# Side-chain chemistry at a minibinder interface with RecX

A surface that mixes charged and nonpolar side chains poses a double problem: a binder must cover the nonpolar groups without stranding the neighbouring charges away from water. The largely helical site considered here, on the regulatory protein RecX from Eubacteriales, was such a surface, with basic and acidic residues alongside methionine, leucine and aromatic rings.

Target sequence: MVTVTECTTLGKGRLRFHLDNGTELVLYRGEAKQFRMREGSTLSDEEEHQLIYEVVGKRAKRRTMHLLEQMDRTEQQLREKLKQGGYPQACIDLALEYVKSFHYVDDYRYACTYINYRQDRMSRYQLKVKLYGKGVPGEVIDRALEECYEGDEQEQIIHLLEKKKFDAQNSDQKEFTRVYQYLMRRGFRSNDVLHAMKSKQ

Starting minibinder, 72 residues: GIAQKYFNKEEGKRIYKALELMIKNGGTSNEDALYHFKPLLDDSEYERFKIVIKMYKNPKEMAADLYKEFFN

Modelled complex:
């Protein structure tokens, strides 16, 4: 038995509810009417279960499918989107279990695709940093890089030097340092960078 | 057509998009569609889905028809 302690209008036919068990959720007015949700109202355990797992849980699954049909996403990206949508953790877990069980989301696949399309212009280090930022777990990133990364980092450095129009013969110390620091921020090894910059005559 | 008798425009578009995602991820048979869609749809929606999907040879044909009926 839980009690509704607070109801807030969010606009676009949506309402935010707080329950006395700590649950916070967003409902459409029709859903709220179905469960007679208002401040001071109560839900039986059966009604709360139906609300969380049947009504809001299925809506979370549908939202997750909608997000995935737009583009491939990581599990963390989906969890963040659903949390921003006001879904309770139980609903988020249900949605992610559903889409993971049917392979609609797969962090390893995401990482391999990301690497394959970018490895001609990004170092192993850059790819790792970017994939961490996408929410891919470190062990999944390492496995994906081990299996999929075939980038030629020496060639990447040379290409970037050409793009920057770096000329070892005519650069002063300030320009040399600027270009060196630029390449180091992209995750190339110092010895490789210095070798390329000195041989680019 | 057939799908318009069972689904409104919003339902038809959602089912189309979900079918396309299922097909992209290897779901090819009507049995696959029934299994994938049961936990996704409300009971009323699923009962109508069961009726409609049986009218097609496979989910790809249903998806094509949904596209024609609801995205014109």
């Amino acid at each position: 038995m839980v009690t509704v302690t607070e109801c807030t209008t969010l606009g676009k036919g949506r309402l935010r509810f707080h329950l006395d068990n700590g649950t916070e959720l967003v409902l459409y007015r029709g859903e709220a009417k179905q469960f007679r949700m208002r401040e001071g109202s109560t839900l039986s355990d059966e009604e709360e279960h139906q609300l969380i797992y049947e009504v809001v849980g299925k809506r979370a699954k549908r939202r997750t499918m909608h997000l995935l049909e737009q583009m491939d996403r990581t599990e963390q990206q989906l969890r963040e989107k659903l949390k921003q949508g006001g879904y309770p953790q139980a609903c988020i877990d249900l949605a992610l279990e559903y889409v993971k069980s049917f392979h609609y989301v797969d962090d390893y696949r995401y990482a391999c695709t990301y690497i394959n399309y970018r490895q001609d212009r990004m170092s192993r280090y850059q790819l790792k940093v970017k994939l961490y930022g996408k929410g891919v777990p470190g062990e999944v990133i390492d496995r994906a890089l081990e299996e999929c990364y075939e980038g030629d980092e020496q060639e990447q450095i040379i290409h970037l030097l050409e793009k920057k129009k770096f000329d070892a013969q005519n650069s002063d110390q300030k320009e040399f340092t600027r270009v060196y620091q630029y390449l180091m921020r992209r995750g190339f090894r110092s010895n490789d960078v210095l070798h390329a910059m000195k041989s680019k005559q | 057509g057939i799908a318009q008798k069972y689904f409104n425009k919003e339902e038809g578009k959602r089912i189309y998009k979900a079918l396309e995602l299922m097909i992209k991820n290897g779901g090819t048979s009507n049995e696959d569609a029934l299994y994938h869609f049961k936990p996704l749809l409300d009971d009323s929606e699923y009962e109508r889905f069961k009726i409609v999907i049986k009218m097609y040879k496979n989910p790809k044909e249903m998806a094509a028809d949904l596209y024609k009926e609801f995205f014109n």

Each mutant was made from the best design so far and compared with it. All structures and binding outcomes described here were computed, and none was measured.

## L21V

The mutation L21V, in the binder's second helix, ranked far lower than the starting design. L21 had rested against target M65 and Y104, whereas the valine mutant could not be placed reliably on the target. Valine is shorter than leucine, and the starting interface may have been unable to absorb the change in shape.

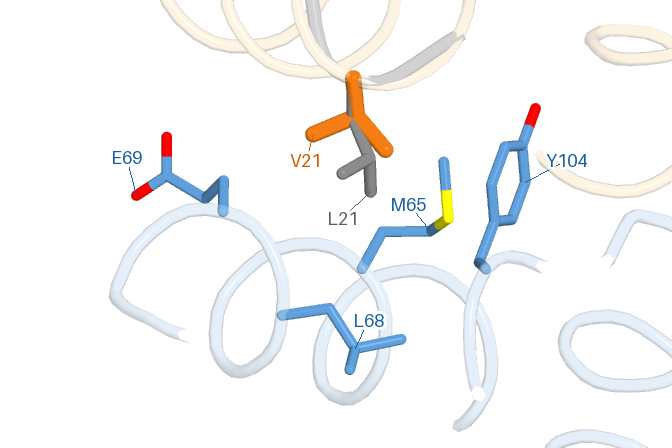
L21V laid onto the earlier design's pose, with the old side chain in gray, the new one in orange, and target M65, L68, E69 and Y104 in blue. These views use one predicted model apiece and draw its polar contacts as dashes; only those that persist from model to model count as bonds in the text.

## L21I

Isoleucine at the same position also brought a large predicted loss. The leucine's contacts with target M65 and Y104 gave way to an uncertain binding arrangement. Because isoleucine matches leucine in size but branches nearer the backbone, shape seemed to matter more than volume in this background.

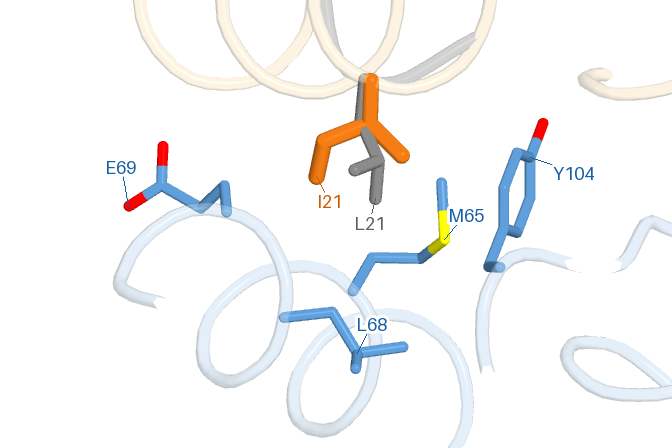
L21I superimposed on the earlier design's pose, beside target M65, L68, E69 and Y104.

## N25L

With N25L, a turn further along helix 2, predicted binding was sharply reduced. The asparagine had lain against target Y104, and the mutant had no well-defined placement. Leucine could in principle cover an aromatic ring, so the result suggested that this position needed some polar character.

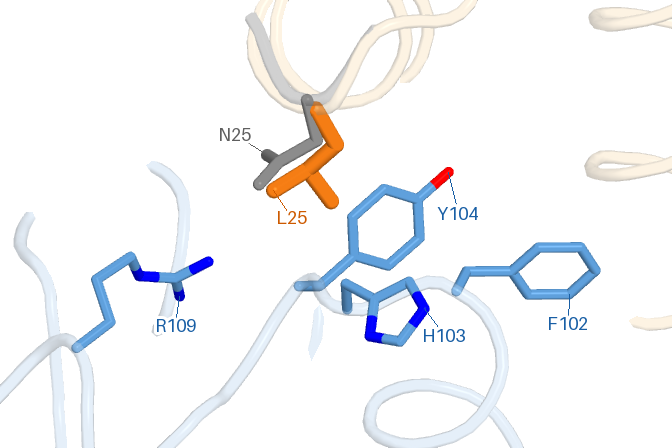
N25L laid onto the earlier design's pose, with target F102, H103, Y104 and R109.

## M22W

The helix 2 mutant M22W scored far below the starting design. M22 had only grazed target Y104, and with tryptophan no dependable complex emerged. The bulky indole may have crowded the interface or the binder's own helices, although so marginal a contact did not establish a cause.

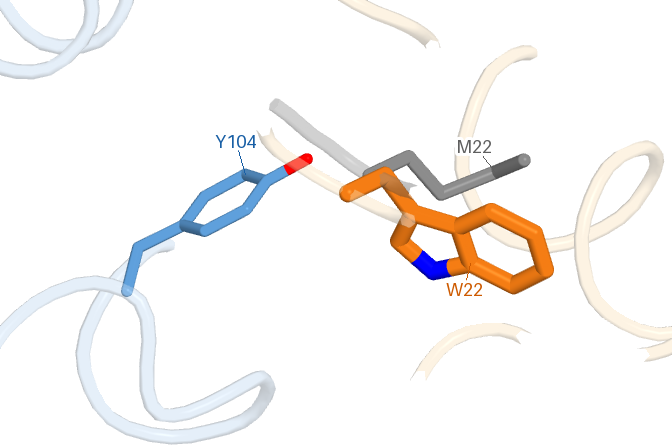
M22W beside target Y104.

## P39D

Replacing P39 in the binder's third helix with aspartate gave a design that ranked worse. The proline had leaned on target Y98 while its backbone hydrogen-bonded to target K61, but the mutant's position was uncertain. Nearby lysines apparently did not compensate for exchanging a nonpolar ring for a carboxylate, and the starting design remained the best so far.

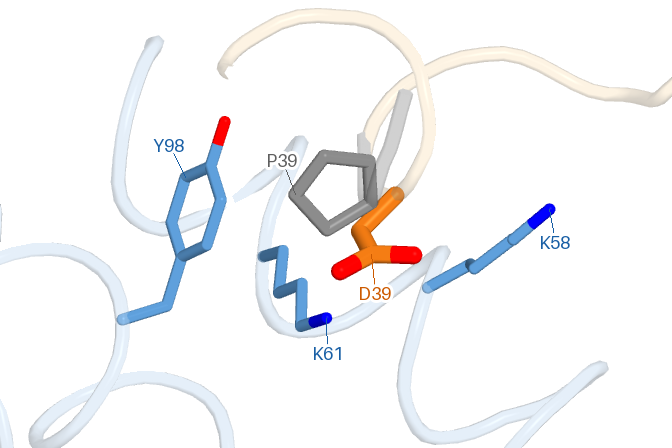
P39D with target K58, K61 and Y98.

## R14F

R14F, in helix 2, produced a large predicted gain. The arginine had held its positive charge close to target R62, whereas phenylalanine lay against that residue, and binder L40 gained contact with target M65. The mutation probably both relieved repulsion and supplied a flat, electron-rich face, which suits an arginine partner. It was carried forward.

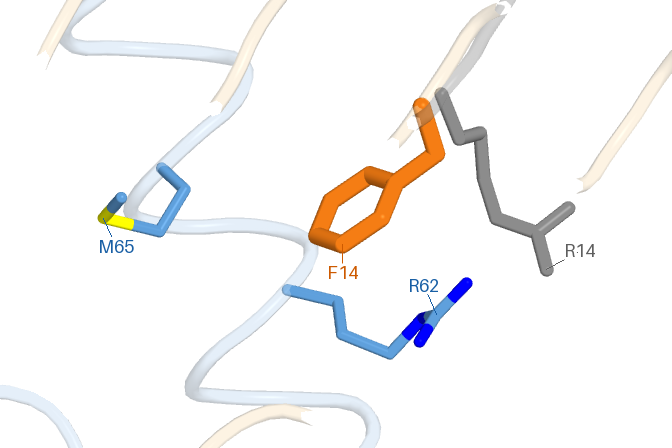
R14F with target R62 and M65.

## F14W

Enlarging the new ring through F14W reduced predicted binding. Tryptophan met target R62 just as phenylalanine had, so the contacts did not explain the difference. The smaller ring may simply have fitted the space better, and F14 was retained.

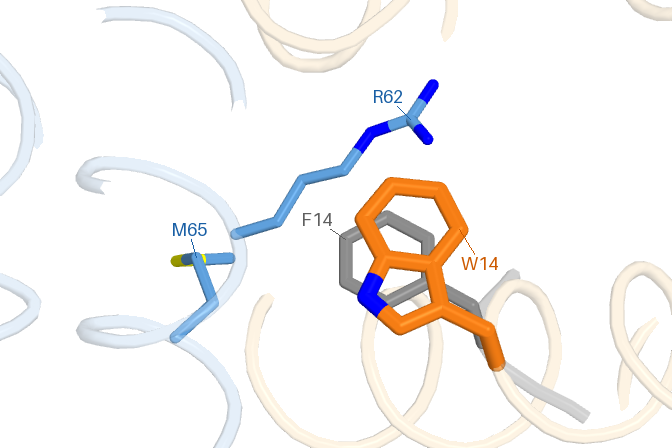
F14W next to target R62 and M65.

## L40D

The helix 3 mutant L40D ranked far worse than the R14F design. Leucine had nestled among target K61, R62, M65 and Y98, and with aspartate the binder had no convincing placement. Although lysine and arginine end in positive charges, their stems are hydrocarbon. Together with the methionine and tyrosine, these stems probably formed a nonpolar seat in which burying a carboxylate was costly.

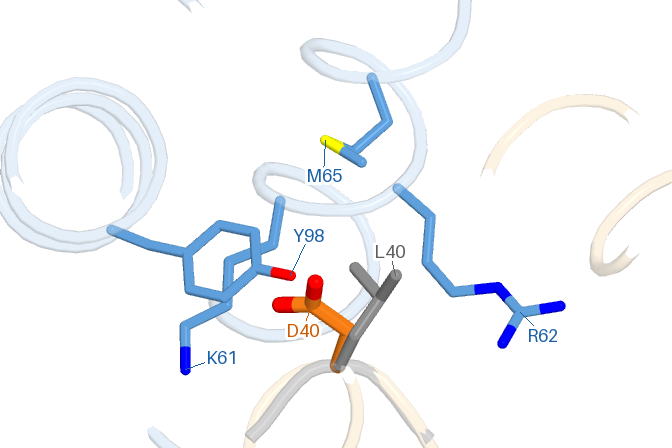
L40D laid onto the earlier design's pose, among target K61, R62, M65 and Y98.

## L40Q

A large predicted loss also followed L40Q. Of the leucine's partners, glutamine kept only target Y98, losing K61, R62 and M65, and binder M22 lost its contact with target Y104. Since a neutral amide fared badly as well, the requirement appeared to be for a hydrophobic side chain, beyond the mere absence of charge. L40 stayed.

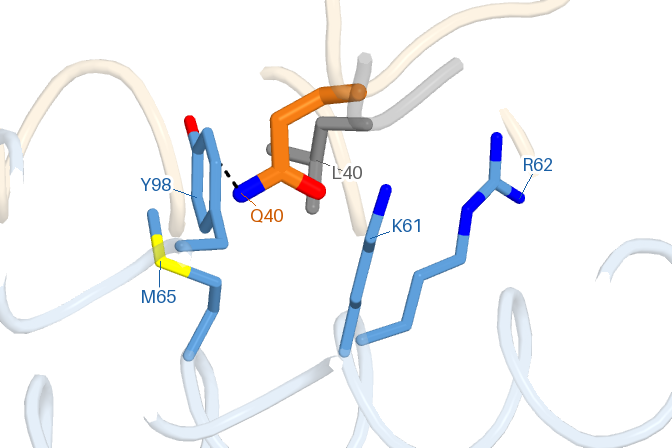
L40Q among target K61, R62, M65 and Y98.

## E20R

Predicted binding improved with the charge reversal E20R in helix 2. The glutamate had made no lasting contact with the target, but arginine formed a salt bridge with target E69. A backbone hydrogen bond between binder L40 and target R62 was also regained. The long, positive side chain presumably turned an idle position into a partner for a nearby acid, and E20R joined R14F in the best design so far.

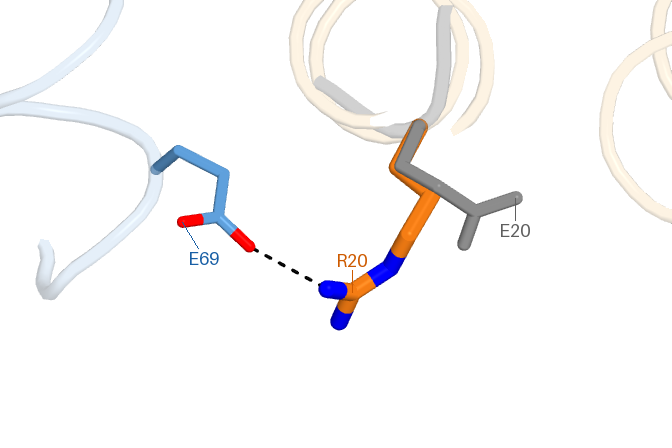
E20R and target E69.

## N25K

N25K left predicted binding essentially unchanged. In the R14F/E20R design, N25 touched target Y104 and hydrogen-bonded to target R109. Lysine preserved the Y104 contact and made a salt bridge with target D72, but it also lay against R109, bringing like charges together in place of the hydrogen bond. These effects plausibly cancelled, and the asparagine was kept.

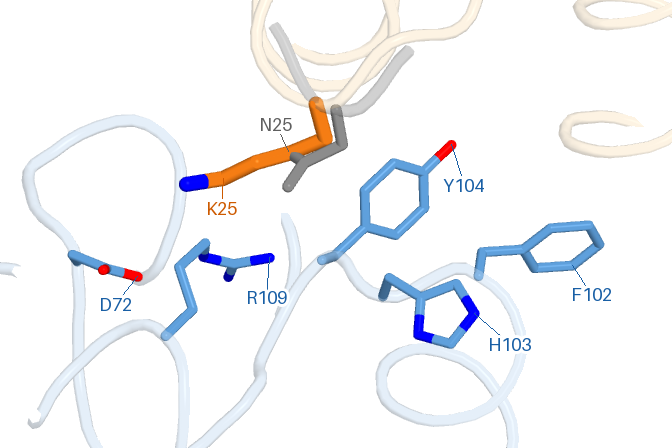
N25K with target D72, F102, H103, Y104 and R109.

## L21V in the R14F/E20R background

Introduced into the R14F/E20R design, L21V ranked higher. Leucine here had contacted target M65, L68 and Y104. Valine kept these partners and added E69, while binder N25 came into contact with target H103.

The same mutation had caused a large predicted loss in the starting design. One interpretation was that, with F14 and R20 holding helix 2 in place, a smaller side chain let the helix settle more snugly, although their separate roles in this reversal were not tested. The best design so far became R14F/E20R/L21V.

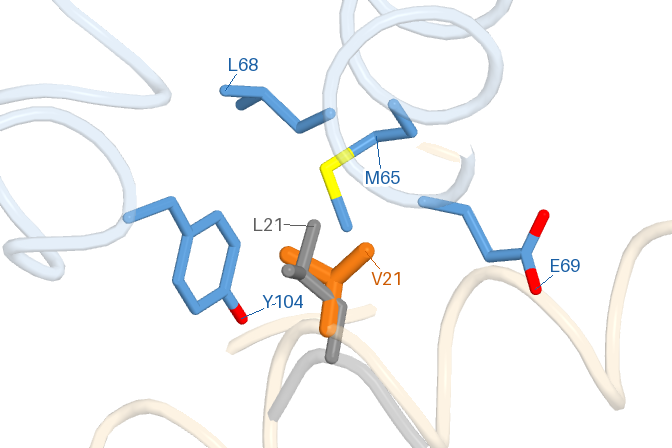
L21V with target M65, L68, E69 and Y104.

## H36I

The helix 3 mutant H36I ranked about level with the best design so far. Histidine had touched target F102 and Y104, with a hydrogen bond to Y104 and a backbone hydrogen bond to Y98. Isoleucine retained only the backbone bond and the F102 contact, and binder M22 and N25 parted from target Y104 and H103, respectively. The contacts did not explain why these losses cost so little. The mutation was not adopted.

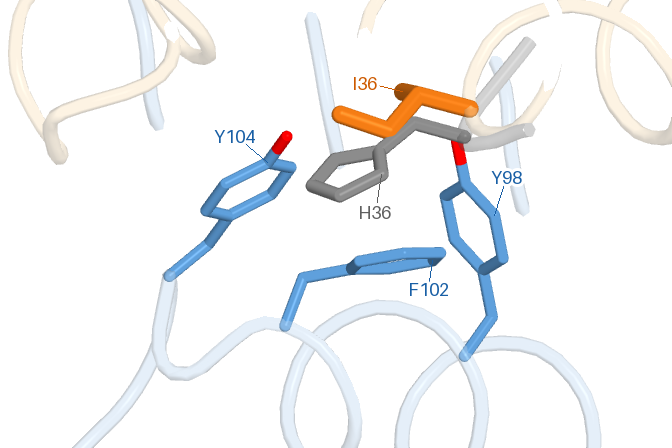
H36I with target Y98, F102 and Y104.

## H36M

H36M likewise gave neither a clear predicted gain nor a loss. Methionine maintained the backbone bond to target Y98 and reached both F102 and Y104, though the hydrogen bond to Y104 disappeared, as did the contact of binder N25 with target H103. Taken with H36I, this implied that the histidine's side-chain hydrogen bond was dispensable. H36 nevertheless remained.

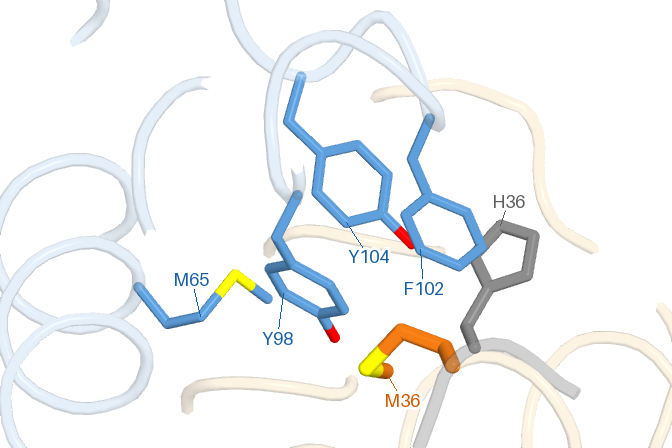
H36M with target M65, Y98, F102 and Y104.

## D42E

Lengthening an acidic residue in the binder loop after helix 3, through D42E, made no appreciable difference to the ranking. Aspartate had only skimmed target K58, and glutamate brushed K58 and R62. Both acids probably stayed mostly in water, and the mutation was set aside.

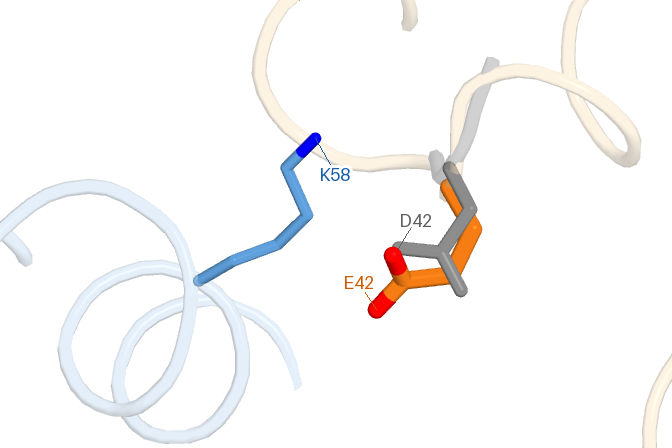
D42E near target K58.

## D42H

With D42H, predicted binding again held steady. Histidine rested against target K58 and R62, where aspartate had scarcely reached K58. The added contact may have been too exposed to matter, or offset by the loss of a negative charge near basic residues. D42 was retained.

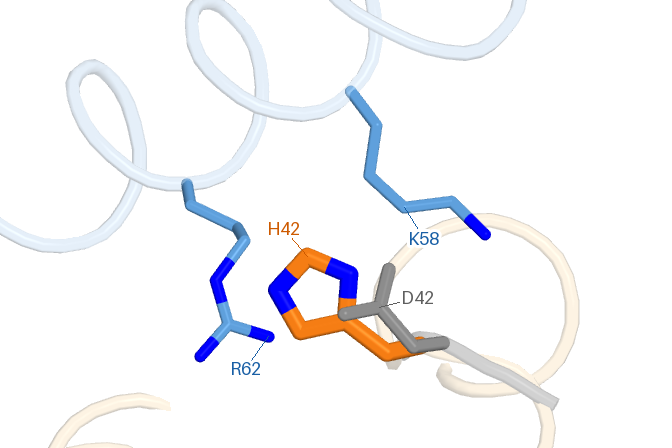
D42H near target K58 and R62.

## N25R

N25R scored on a par with the best design so far. Asparagine had contacted target H103 and Y104 and hydrogen-bonded to R109. Arginine gave up the H103 contact and that bond, formed a salt bridge with target D72, and lay against Y104 and the similarly charged R109. As with lysine, attraction seemed to be balanced by repulsion, and N25 stayed.

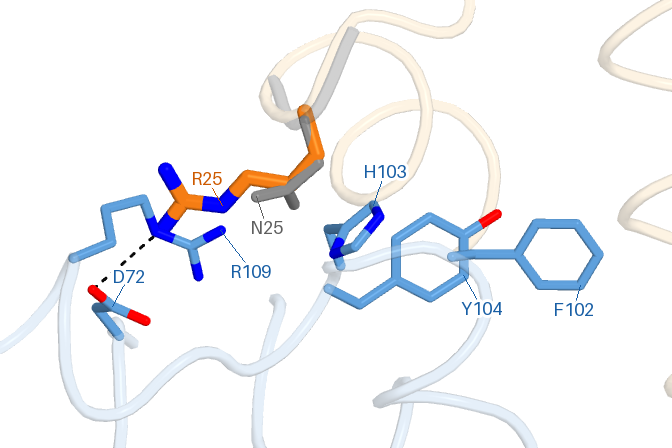
N25R with target D72, F102, H103, Y104 and R109.

## R14F/E20R/L21V

The best design overall was R14F/E20R/L21V, which ranked far higher than the start and had a confidently predicted interface.

Its sequence: GIAQKYFNKEEGKFIYKALRVMIKNGGTSNEDALYHFKPLLDDSEYERFKIVIKMYKNPKEMAADLYKEFFN

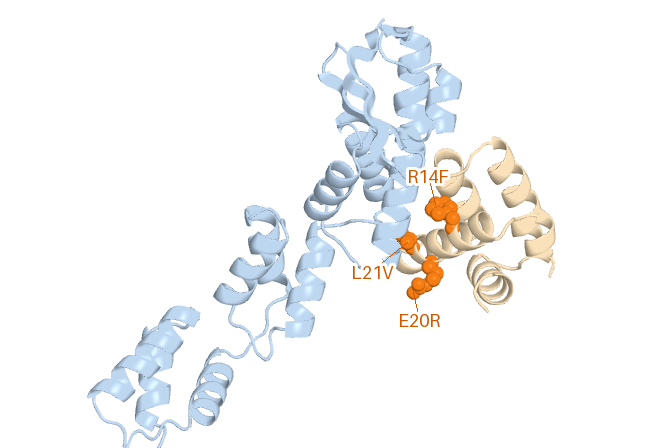
The whole final complex, with the target in pale blue, the binder in pale orange and the side chains of R14F/E20R/L21V as orange spheres.

The predictions favored an interface carried by binder helices 2 and 3. On helix 2, they preferred phenylalanine at position 14, against target R62 and M65, and arginine at position 20, paired with target E69. Position 21 suited a nonpolar side chain facing target M65, L68 and Y104, with valine preferred to leucine only once F14 and R20 were present. Position 25 accepted polar residues, although a positive charge between target D72 and R109 offered no net advantage.

On helix 3, the predictions favored leucine at position 40, seated among target K61, R62, M65 and Y98, and proline at position 39 against Y98. Position 36 tolerated histidine, isoleucine or methionine beside target F102, and loop position 42 was similarly permissive. Binder K17, Y35, L41 and E45 contacted target E69, F102, K58 and R62, respectively, but were not varied.

The choices to avoid were arginine or, less severely, tryptophan at position 14, and polar or acidic residues at position 40. In the starting background, isoleucine at 21, tryptophan at 22, leucine at 25 and aspartate at 39 were also disfavored. Despite its positive charge, the target patch around K61 and R62 was predicted to be better served by well-fitted nonpolar side chains than by additional acids.